The target, a transcriptional regulator from Longimicrobium with an XRE-family HTH domain, in one-letter code: MARYDPDPPFGAVLRRLRTDRRFTIEEAAQRGGVTANYLGDVERGQRNPTMKVVARILAGLQVSWTQFAELLDNSPEQKAP
The starting binder, an antibody Fv with its heavy (VH) and light (VL) variable domains: VH: DVQLQESGPSLVKPSQTLSLTCSVTGDSITNNKWSWIRKFPGNRLEYMGYVSQSGSAYYNPSLKSRISITRDTSKNQYYLDLNSVTTEDTATYYCANRRRGYWGQGTLVTVSA VL: DIVLTQSPATLSVTPGNSVSLSCRASQSVFMFLHWYQQKSHESPRLLIKAASYRESGIPSRFSGSGSGTDFTLSINSVETEDFGMYFCQQTLGKLRTFGGGTKLEIK

Here is the predicted structure of the unmutated complex.
Amino acid sequence: MARYDPDPPFGAVLRRLRTDRRFTIEEAAQRGGVTANYLGDVERGQRNPTMKVVARILAGLQVSWTQFAELLDNSPEQKAP
Amino acid sequence: DVQLQESGPSLVKPSQTLSLTCSVTGDSITNNKWSWIRKFPGNRLEYMGYVSQSGSAYYNPSLKSRISITRDTSKNQYYLDLNSVTTEDTATYYCANRRRGYWGQGTLVTVSA
Amino acid sequence: DIVLTQSPATLSVTPGNSVSLSCRASQSVFMFLHWYQQKSHESPRLLIKAASYRESGIPSRFSGSGSGTDFTLSINSVETEDFGMYFCQQTLGKLRTFGGGTKLEIK
């Protein structure tokens, strides 16, 4: 099964969306119907969520697919040590 | 309000380097990722790559050994260099922002002896 | 690479009739599928973003649907100004790919 390779990774963008809205991981996870551990793993890039799961997380954050796409297209590159 | 305009030669000989400039007005090029895209005869579109907000670049793997995308922030311009061209590189070349909404008018480059 | 397959390659239609254009992806692109129109000697024009969101200024006769791997652009009551090429594009990864296009022409 082919893996998708978004740029930037979905997790990094989802984390920015969450923190911009001042949600804790626990709050965002509850709103998206996932566990806090799962959302944390997604944000760190340790899990690849399905489209259905991404849709639920986005809905919980009140973010549209077009807003998510825009951020994926133009987000600054992450700086790593 | 963002406008992009391609410039450069319309004819390039095989084995030479194809060099194009994109002039951007209405925004600073440091605020976006900026792409080159080409359309071949027969209407096939190919994404060539981009230069990022930091000045780093991404290249289509099919072009990786031949392509360079650079910028000059003081002129608000970014550039395409495509080395070792063949007649198969004949295409209309577009500059575009990565956000999908802003494209230049395109410039036809013919590679012919 | 994510391959986008558009069908049909050419679609002949009488103005006033409605049409549907297909784009299928070789793997899920989630909702990151966009539709462009390109008329002769013009730059591509964005019609639909993120599968179903119409770009500002695009007439309501254009609509998009689908998700994952199977996407449709619908044009209700085609007008003479609509003839030209239509391309789908995916933006899931760094390498953006386009479909081969559908030519919409007068019947």

Helix-turn-helix domains of this family typically bind DNA. The sequence shown may be one domain of the full protein. Below, H: and L: mark the binder's heavy and light chains, numbered sequentially along each; residues without a prefix belong to the target.

The site had two characters. One part was greasy: F10, M51, V54, W65, F68, A69 and L72, with T50 and T66 at its edge. The other was acidic and polar: D5, D7, E70, D73, N74 and E77. In the starting model the light chain covered the greasy part, with L:F30 and L:F32 in its first loop (CDR-L1). The heavy chain faced the polar part, with H:N32 and H:K33 in CDR-H1 and the arginines H:R98, H:R99 and H:R100 in CDR-H3. All of this is modelled: the structures and the outcomes were computed, and nothing was measured in a laboratory. Each candidate was compared with the reference, the best design up to that point.

The first candidate carried the swap H:K33P, in CDR-H1. It was expected to be a far weaker binder, and the reference stayed. H:K33 had used its backbone to hydrogen-bond N74 and its side chain to reach the backbone of S75. With proline, the model gave no dependable placement at this position. A likely reason is that proline has no polar side-chain group to replace the lysine's.

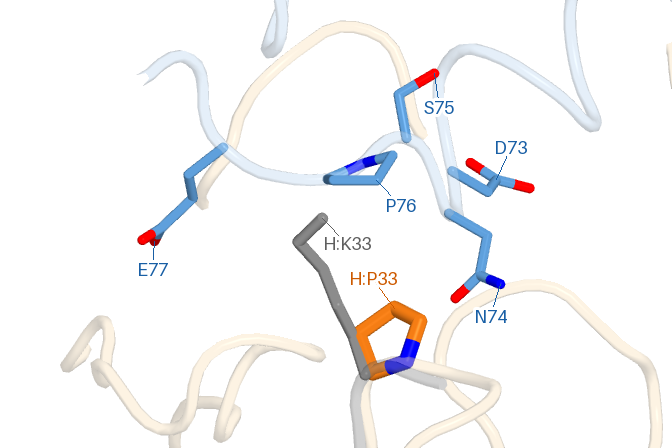
Close-up of H:K33P laid onto the earlier design's pose, with the old side chain in gray, the new one in orange and the target's D73, N74, S75, P76 and E77 in blue. The close-ups each come from a single predicted structure, whose polar contacts are dashed; the discussion ignores those that don't recur across predictions.

Next door, the swap H:N32D was tried. This candidate underperformed the reference in silico, by a plain margin, and was dropped. H:N32 had hydrogen-bonded N74 and lain against it; H:D32 kept only a slight contact there. H:K33, H:R98 and H:R99 also lost polar contacts, while L:K49 gained a salt bridge with E70. Asparagine and aspartate are nearly the same size, so the added negative charge, close to an acidic surface, probably did the harm.

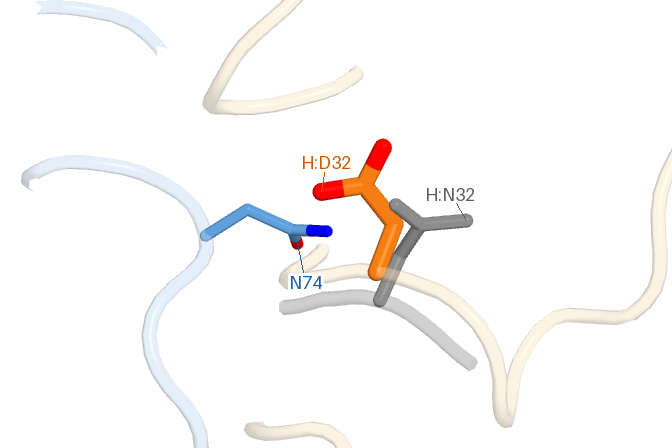
Close-up of H:N32D with the target's N74.

Two swaps then came together: H:N32R and L:M31E. Predicted binding was far weaker, and the reference was kept. H:N32 had its contacts with N74, and L:M31 had rested on W65; neither replacement was placed reliably. Glutamate is a poor chemical substitute for methionine against an aromatic ring, which may have contributed, but the pair does not show which swap cost more.

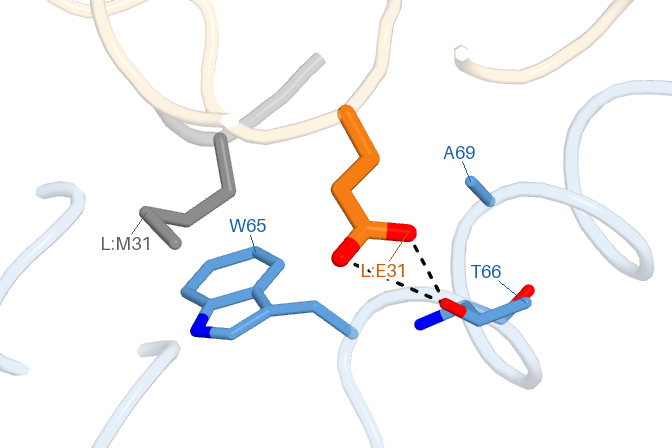
Close-up of L:M31E with the target's W65, T66 and A69.

The swap L:F30S followed, in CDR-L1. The candidate fell far behind the reference in predicted binding and was not carried forward. L:F30 had filled the greasy part of the site, touching Y4, F10, T50, M51, V54 and W65, whereas the serine had no trustworthy position. Serine is small and polar, so it presumably left that space empty.

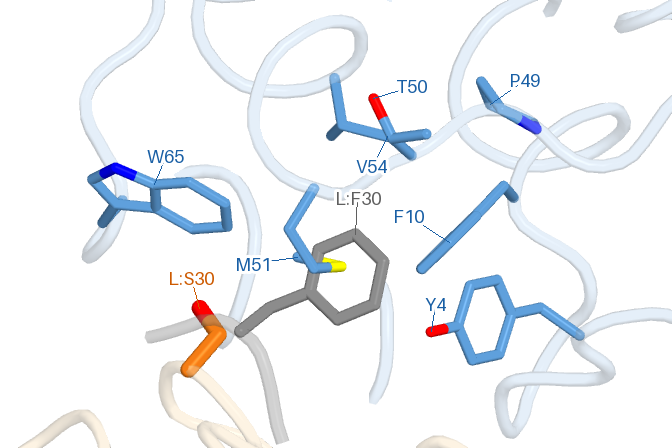
Close-up of L:F30S with the target's Y4, F10, P49, T50, M51, V54 and W65.

In CDR-H3, the swap was H:R100P. Predicted binding was about level with the reference, which stayed in place. H:R100 had formed a salt bridge with D73, and proline kept only a faint contact there. Elsewhere H:S52 gained a hydrogen bond to E77 and L:K94 a salt bridge with D5, while L:F30 and L:A50 each lost a contact. The new polar contacts may have offset the lost one.

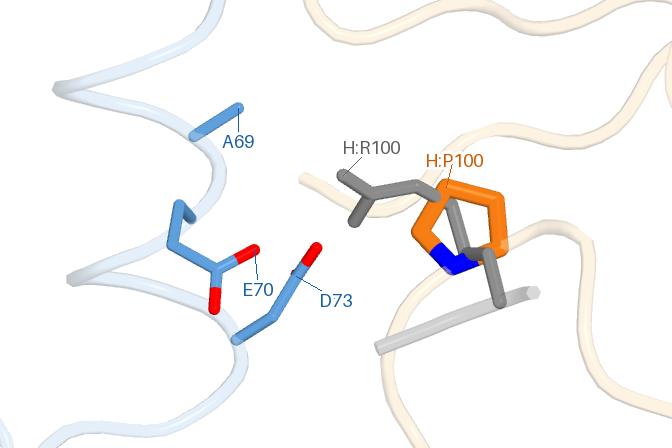
Close-up of H:R100P with the target's A69, E70 and D73.

The next swap was L:Y53W, in CDR-L2. It made for a much weaker predicted binder, and the reference was unchanged. L:Y53 had sat against T66; the tryptophan could not be placed with any confidence. Both are aromatic, so the larger size of tryptophan is the likelier problem, though the contacts do not prove it.

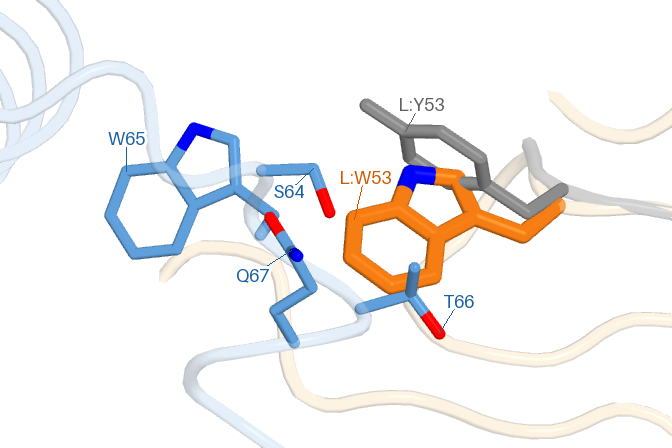
Close-up of L:Y53W laid onto the earlier design's pose, with the target's S64, W65, T66 and Q67.

L:F30E and L:R96Y were then swapped in together. This candidate, too, was predicted to bind far more weakly, and it was set aside. L:F30 had its broad greasy contact and L:R96, in CDR-L3, its salt bridge with D73; the model settled neither new side chain. A charged glutamate is unlikely to suit a greasy pocket. What L:R96Y did by itself cannot be read from this pair.

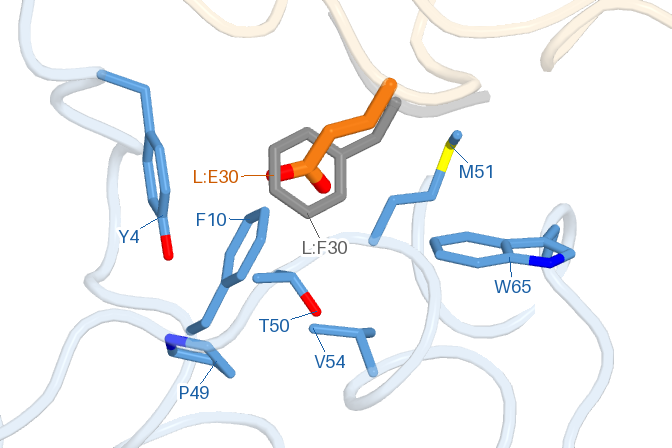
Close-up of L:F30E laid onto the earlier design's pose, with the target's Y4, F10, P49, T50, M51, V54 and W65.

Two positions along CDR-L1 came the swap L:F32L. It outperformed the reference in silico, plainly, and became the new reference. L:F32 had touched F10, W65, F68, A69 and L72; L:L32 kept F10, A69 and L72. The gain came despite fewer greasy neighbors, so contacts alone do not explain it. Possibly the smaller leucine, still greasy, fitted with less crowding.

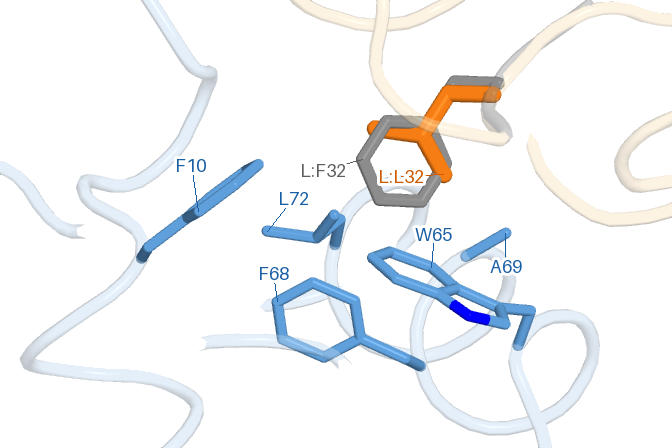
Close-up of L:F32L with the target's F10, W65, F68, A69 and L72.

On this new reference, L:F30Q and L:M31L were introduced as a pair. The result was far weaker predicted binding, and the reference held. L:F30 had lain among F10, T50, M51, V54 and W65, and L:M31 against W65. Neither new residue had a clear place in the model. Polar glutamine probably suits the greasy pocket badly, while the part played by L:M31L remains unknown.

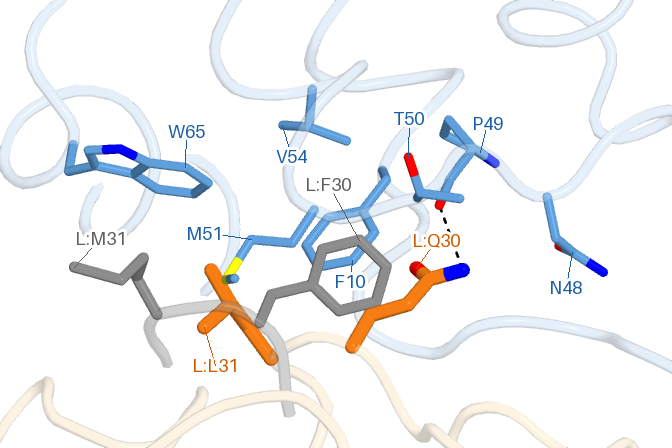
Close-up of L:F30Q and L:M31L with the target's F10, N48, P49, T50, M51, V54 and W65.

The swap L:R96W was then tested alone. It was predicted to do about as well as the reference, no more, and was not adopted. The salt bridge from L:R96 to D73 gave way to contact between the tryptophan and the same residue. H:N31 and H:R99 each lost a contact with N74, and L:L32 lost L72. The broad tryptophan surface may have made up for the missing charge.

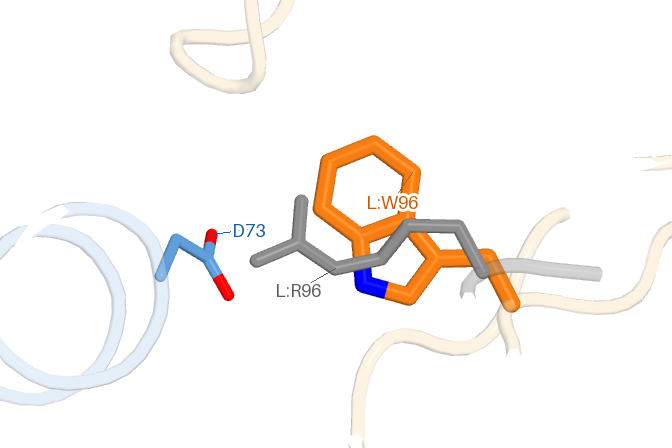
Close-up of L:R96W with the target's D73.

The same swap returned with a partner, as L:L92K plus L:R96W. Together they were expected to give a stronger binder, by a plain margin, and the pair became the reference. L:L92 had touched Y4 and F10; L:K92 kept F10. L:W96 again lay against D73, L:K94 gained a salt bridge with D5, and H:Y50 gained contact with D7. L:L32 exchanged F10 and L72 for F68. Since L:R96W alone had made no difference, L:L92K seems to matter, at least beside L:W96. An added positive charge near an acidic surface is a plausible reason.

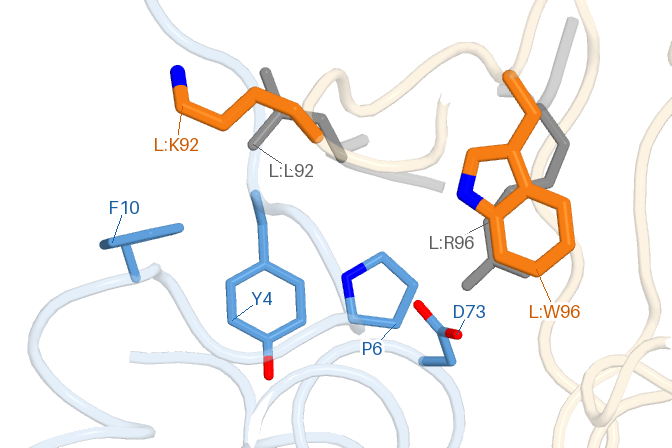
Close-up of L:L92K and L:R96W with the target's Y4, P6, F10 and D73.

The heavy chain then received H:K33Y and H:S54Q at once. Predicted binding dropped sharply, leaving the reference as it was. In this reference H:K33 formed a salt bridge with D7, touched N74 and hydrogen-bonded the backbone of S75, while H:S54 hydrogen-bonded E77. Neither replacement was positioned convincingly. Tyrosine lacks lysine's positive charge, which may have counted beside D7, but the swaps were not separated.

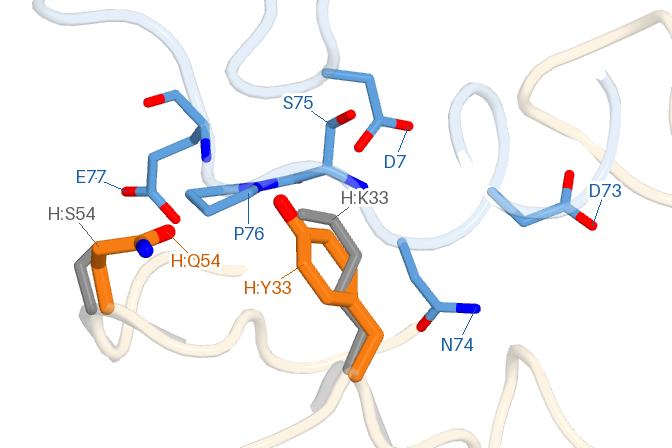
Close-up of H:K33Y and H:S54Q laid onto the earlier design's pose, with the target's D7, D73, N74, S75, P76 and E77.

Another pair crossed the chains: H:K33N with L:L32V. It greatly underperformed the reference in silico and was rejected. H:N33 hydrogen-bonded the backbone of D73 but lost lysine's contacts with D7, N74 and S75. L:V32 retained only light contact with W65 and A69, where L:L32 had rested on F68 and A69. H:Q53 also lost its hydrogen bond to the backbone of N74. Both new side chains are shorter than the old, which could explain the thinner interface, though not how the loss divides between them.

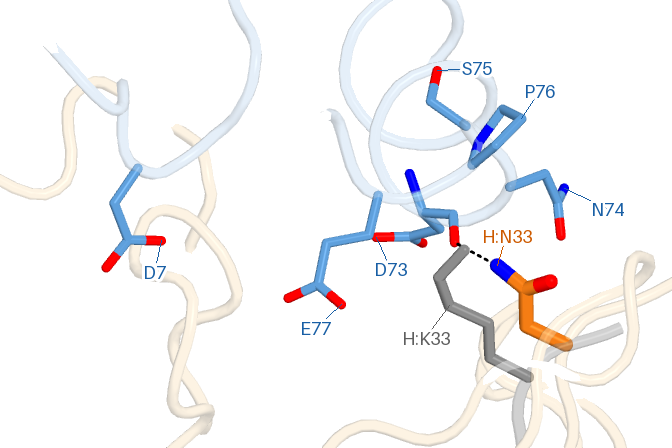
Close-up of H:K33N with the target's D7, D73, N74, S75, P76 and E77.

H:K33P was tried again, now on the improved light chain. The candidate was once more expected to be a far weaker binder, and the reference stood. All of lysine's contacts, including the salt bridge with D7, lacked a dependable replacement. Proline carries no charge to pair with D7, which probably added to the loss.

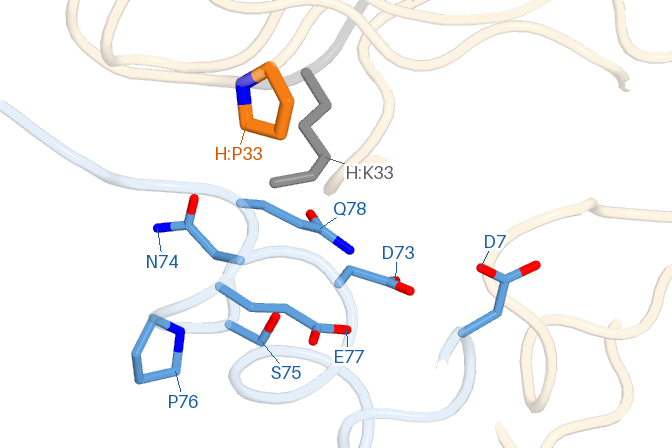
Close-up of H:K33P with the target's D7, D73, N74, S75, P76, E77 and Q78.

At the pocket residue, the swap was L:F30L. Predicted binding was again much weaker, so the reference remained. Here the new side chain was placed: leucine kept F10, M51 and W65 but lost T50. Around it, L:K92 lost F10, and L:K94 exchanged its contacts with D5, salt bridge included, for contact with D7. Leucine is greasy but not aromatic and is smaller than phenylalanine, so greasiness alone seems not to be enough here.

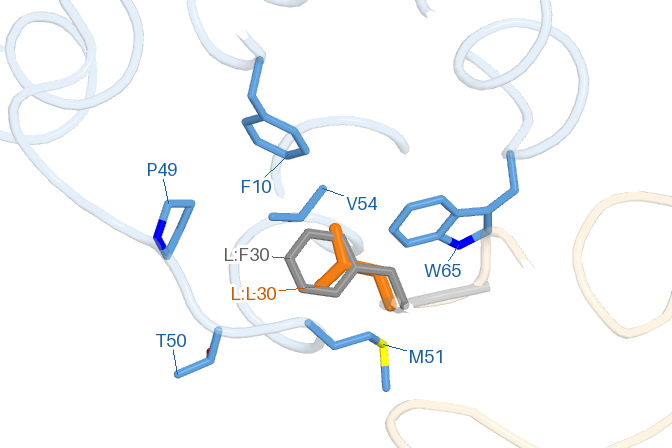
Close-up of L:F30L with the target's F10, P49, T50, M51, V54 and W65.

In CDR-H3 came H:R99T. The candidate matched the reference, near enough, and was not carried forward. H:R99 had made a salt bridge with E70; threonine touched N74 instead, and H:R98 gained contact with D73. The loss of one charge pair was perhaps balanced by these new contacts.

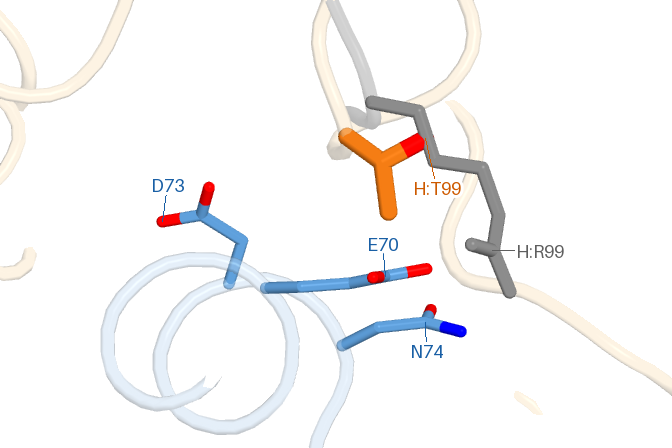
Close-up of H:R99T with the target's E70, D73 and N74.

L:Y53W was also repeated on the current reference. As before, it was predicted to be a much weaker binder, and nothing was carried forward. L:Y53 had rested on T66, and the tryptophan again found no reliable position. The bulk of tryptophan remains the simplest suspect.

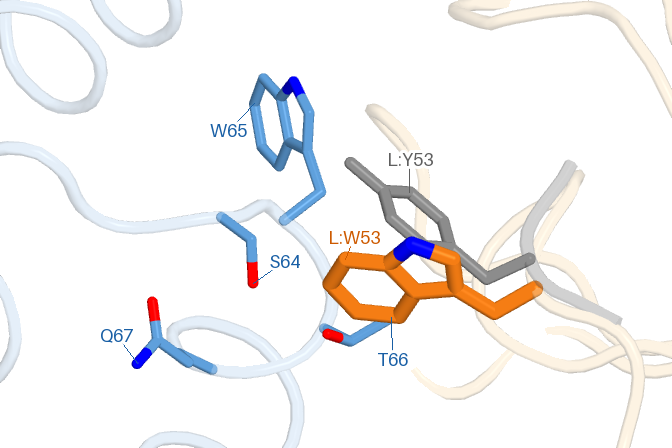
Close-up of L:Y53W laid onto the earlier design's pose, with the target's S64, W65, T66 and Q67.

In CDR-L3, the swap was L:G93M. Predicted binding was plainly stronger, and the candidate replaced the reference. L:G93 had made no steady contact with the target; L:M93 lay against D7 and P8. L:K92 gained P8, L:L32 regained F10, and H:R98 touched D73. In exchange, H:K33 lost its salt bridge with D7, and H:Y50 lost its contacts there. Glycine has no side chain, so methionine probably added useful greasy surface where there had been none.

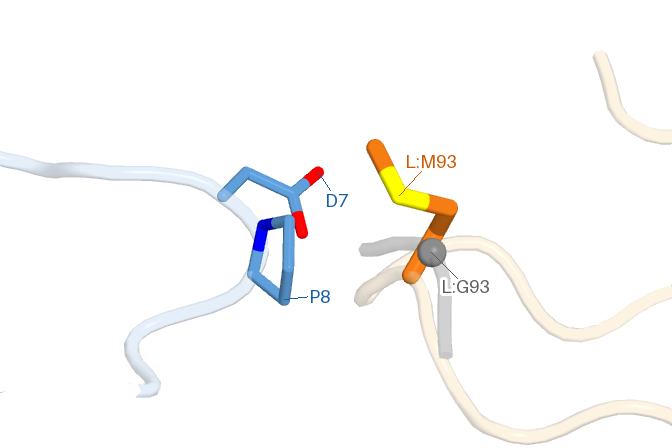
Close-up of L:G93M with the target's D7 and P8.

That candidate was the best overall, and its predicted binding was far stronger than the starting design's. It differs from the start by L:F32L, L:L92K, L:G93M and L:R96W: VH: DVQLQESGPSLVKPSQTLSLTCSVTGDSITNNKWSWIRKFPGNRLEYMGYVSQSGSAYYNPSLKSRISITRDTSKNQYYLDLNSVTTEDTATYYCANRRRGYWGQGTLVTVSA VL: DIVLTQSPATLSVTPGNSVSLSCRASQSVFMLLHWYQQKSHESPRLLIKAASYRESGIPSRFSGSGSGTDFTLSINSVETEDFGMYFCQQTKMKLWTFGGGTKLEIK

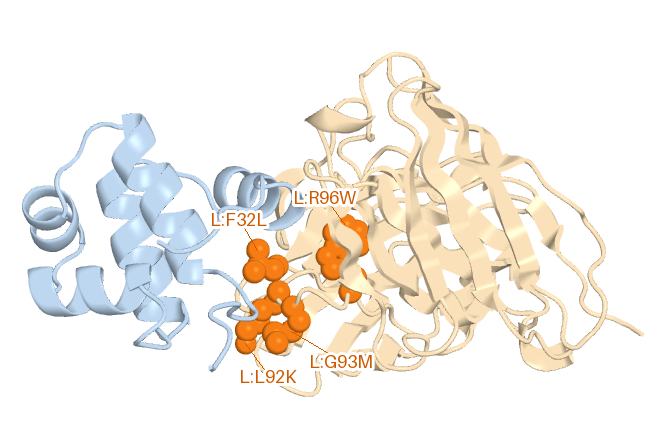
The whole final complex, with the target in pale blue, the binder in pale orange and the side chains that differ from the start as orange spheres.

The predictions favor a binder that fills the greasy part of this target and meets its acidic rim with polar or positive groups. L:F30 appears to be the anchor among F10, T50, M51, V54 and W65. It should stay phenylalanine: serine and leucine each failed alone, and glutamate and glutamine failed within pairs. At L:32, leucine was preferred to phenylalanine, while valine appeared only in a losing pair. L:Y53, beside T66, should stay tyrosine, since tryptophan failed on both references tried.

On the polar side, H:K33 is best kept as lysine. Proline failed twice; tyrosine and asparagine failed too, but only in company. H:N32 suits N74, and aspartate there was predicted to be worse. In CDR-L3, the predictions favor methionine at L:93, against D7 and P8, and lysine at L:92, though the lysine was tested only alongside L:W96. Position L:96 accepted arginine or tryptophan about equally when tested alone.

H:R99 and H:R100 look more forgiving, as threonine and proline, respectively, changed little. L:M31 is unresolved, because its swaps came only in losing pairs. Above all, the predictions advise against polar or undersized residues in the L:F30 pocket, added negative charge beside N74, and the loss of lysine at H:33.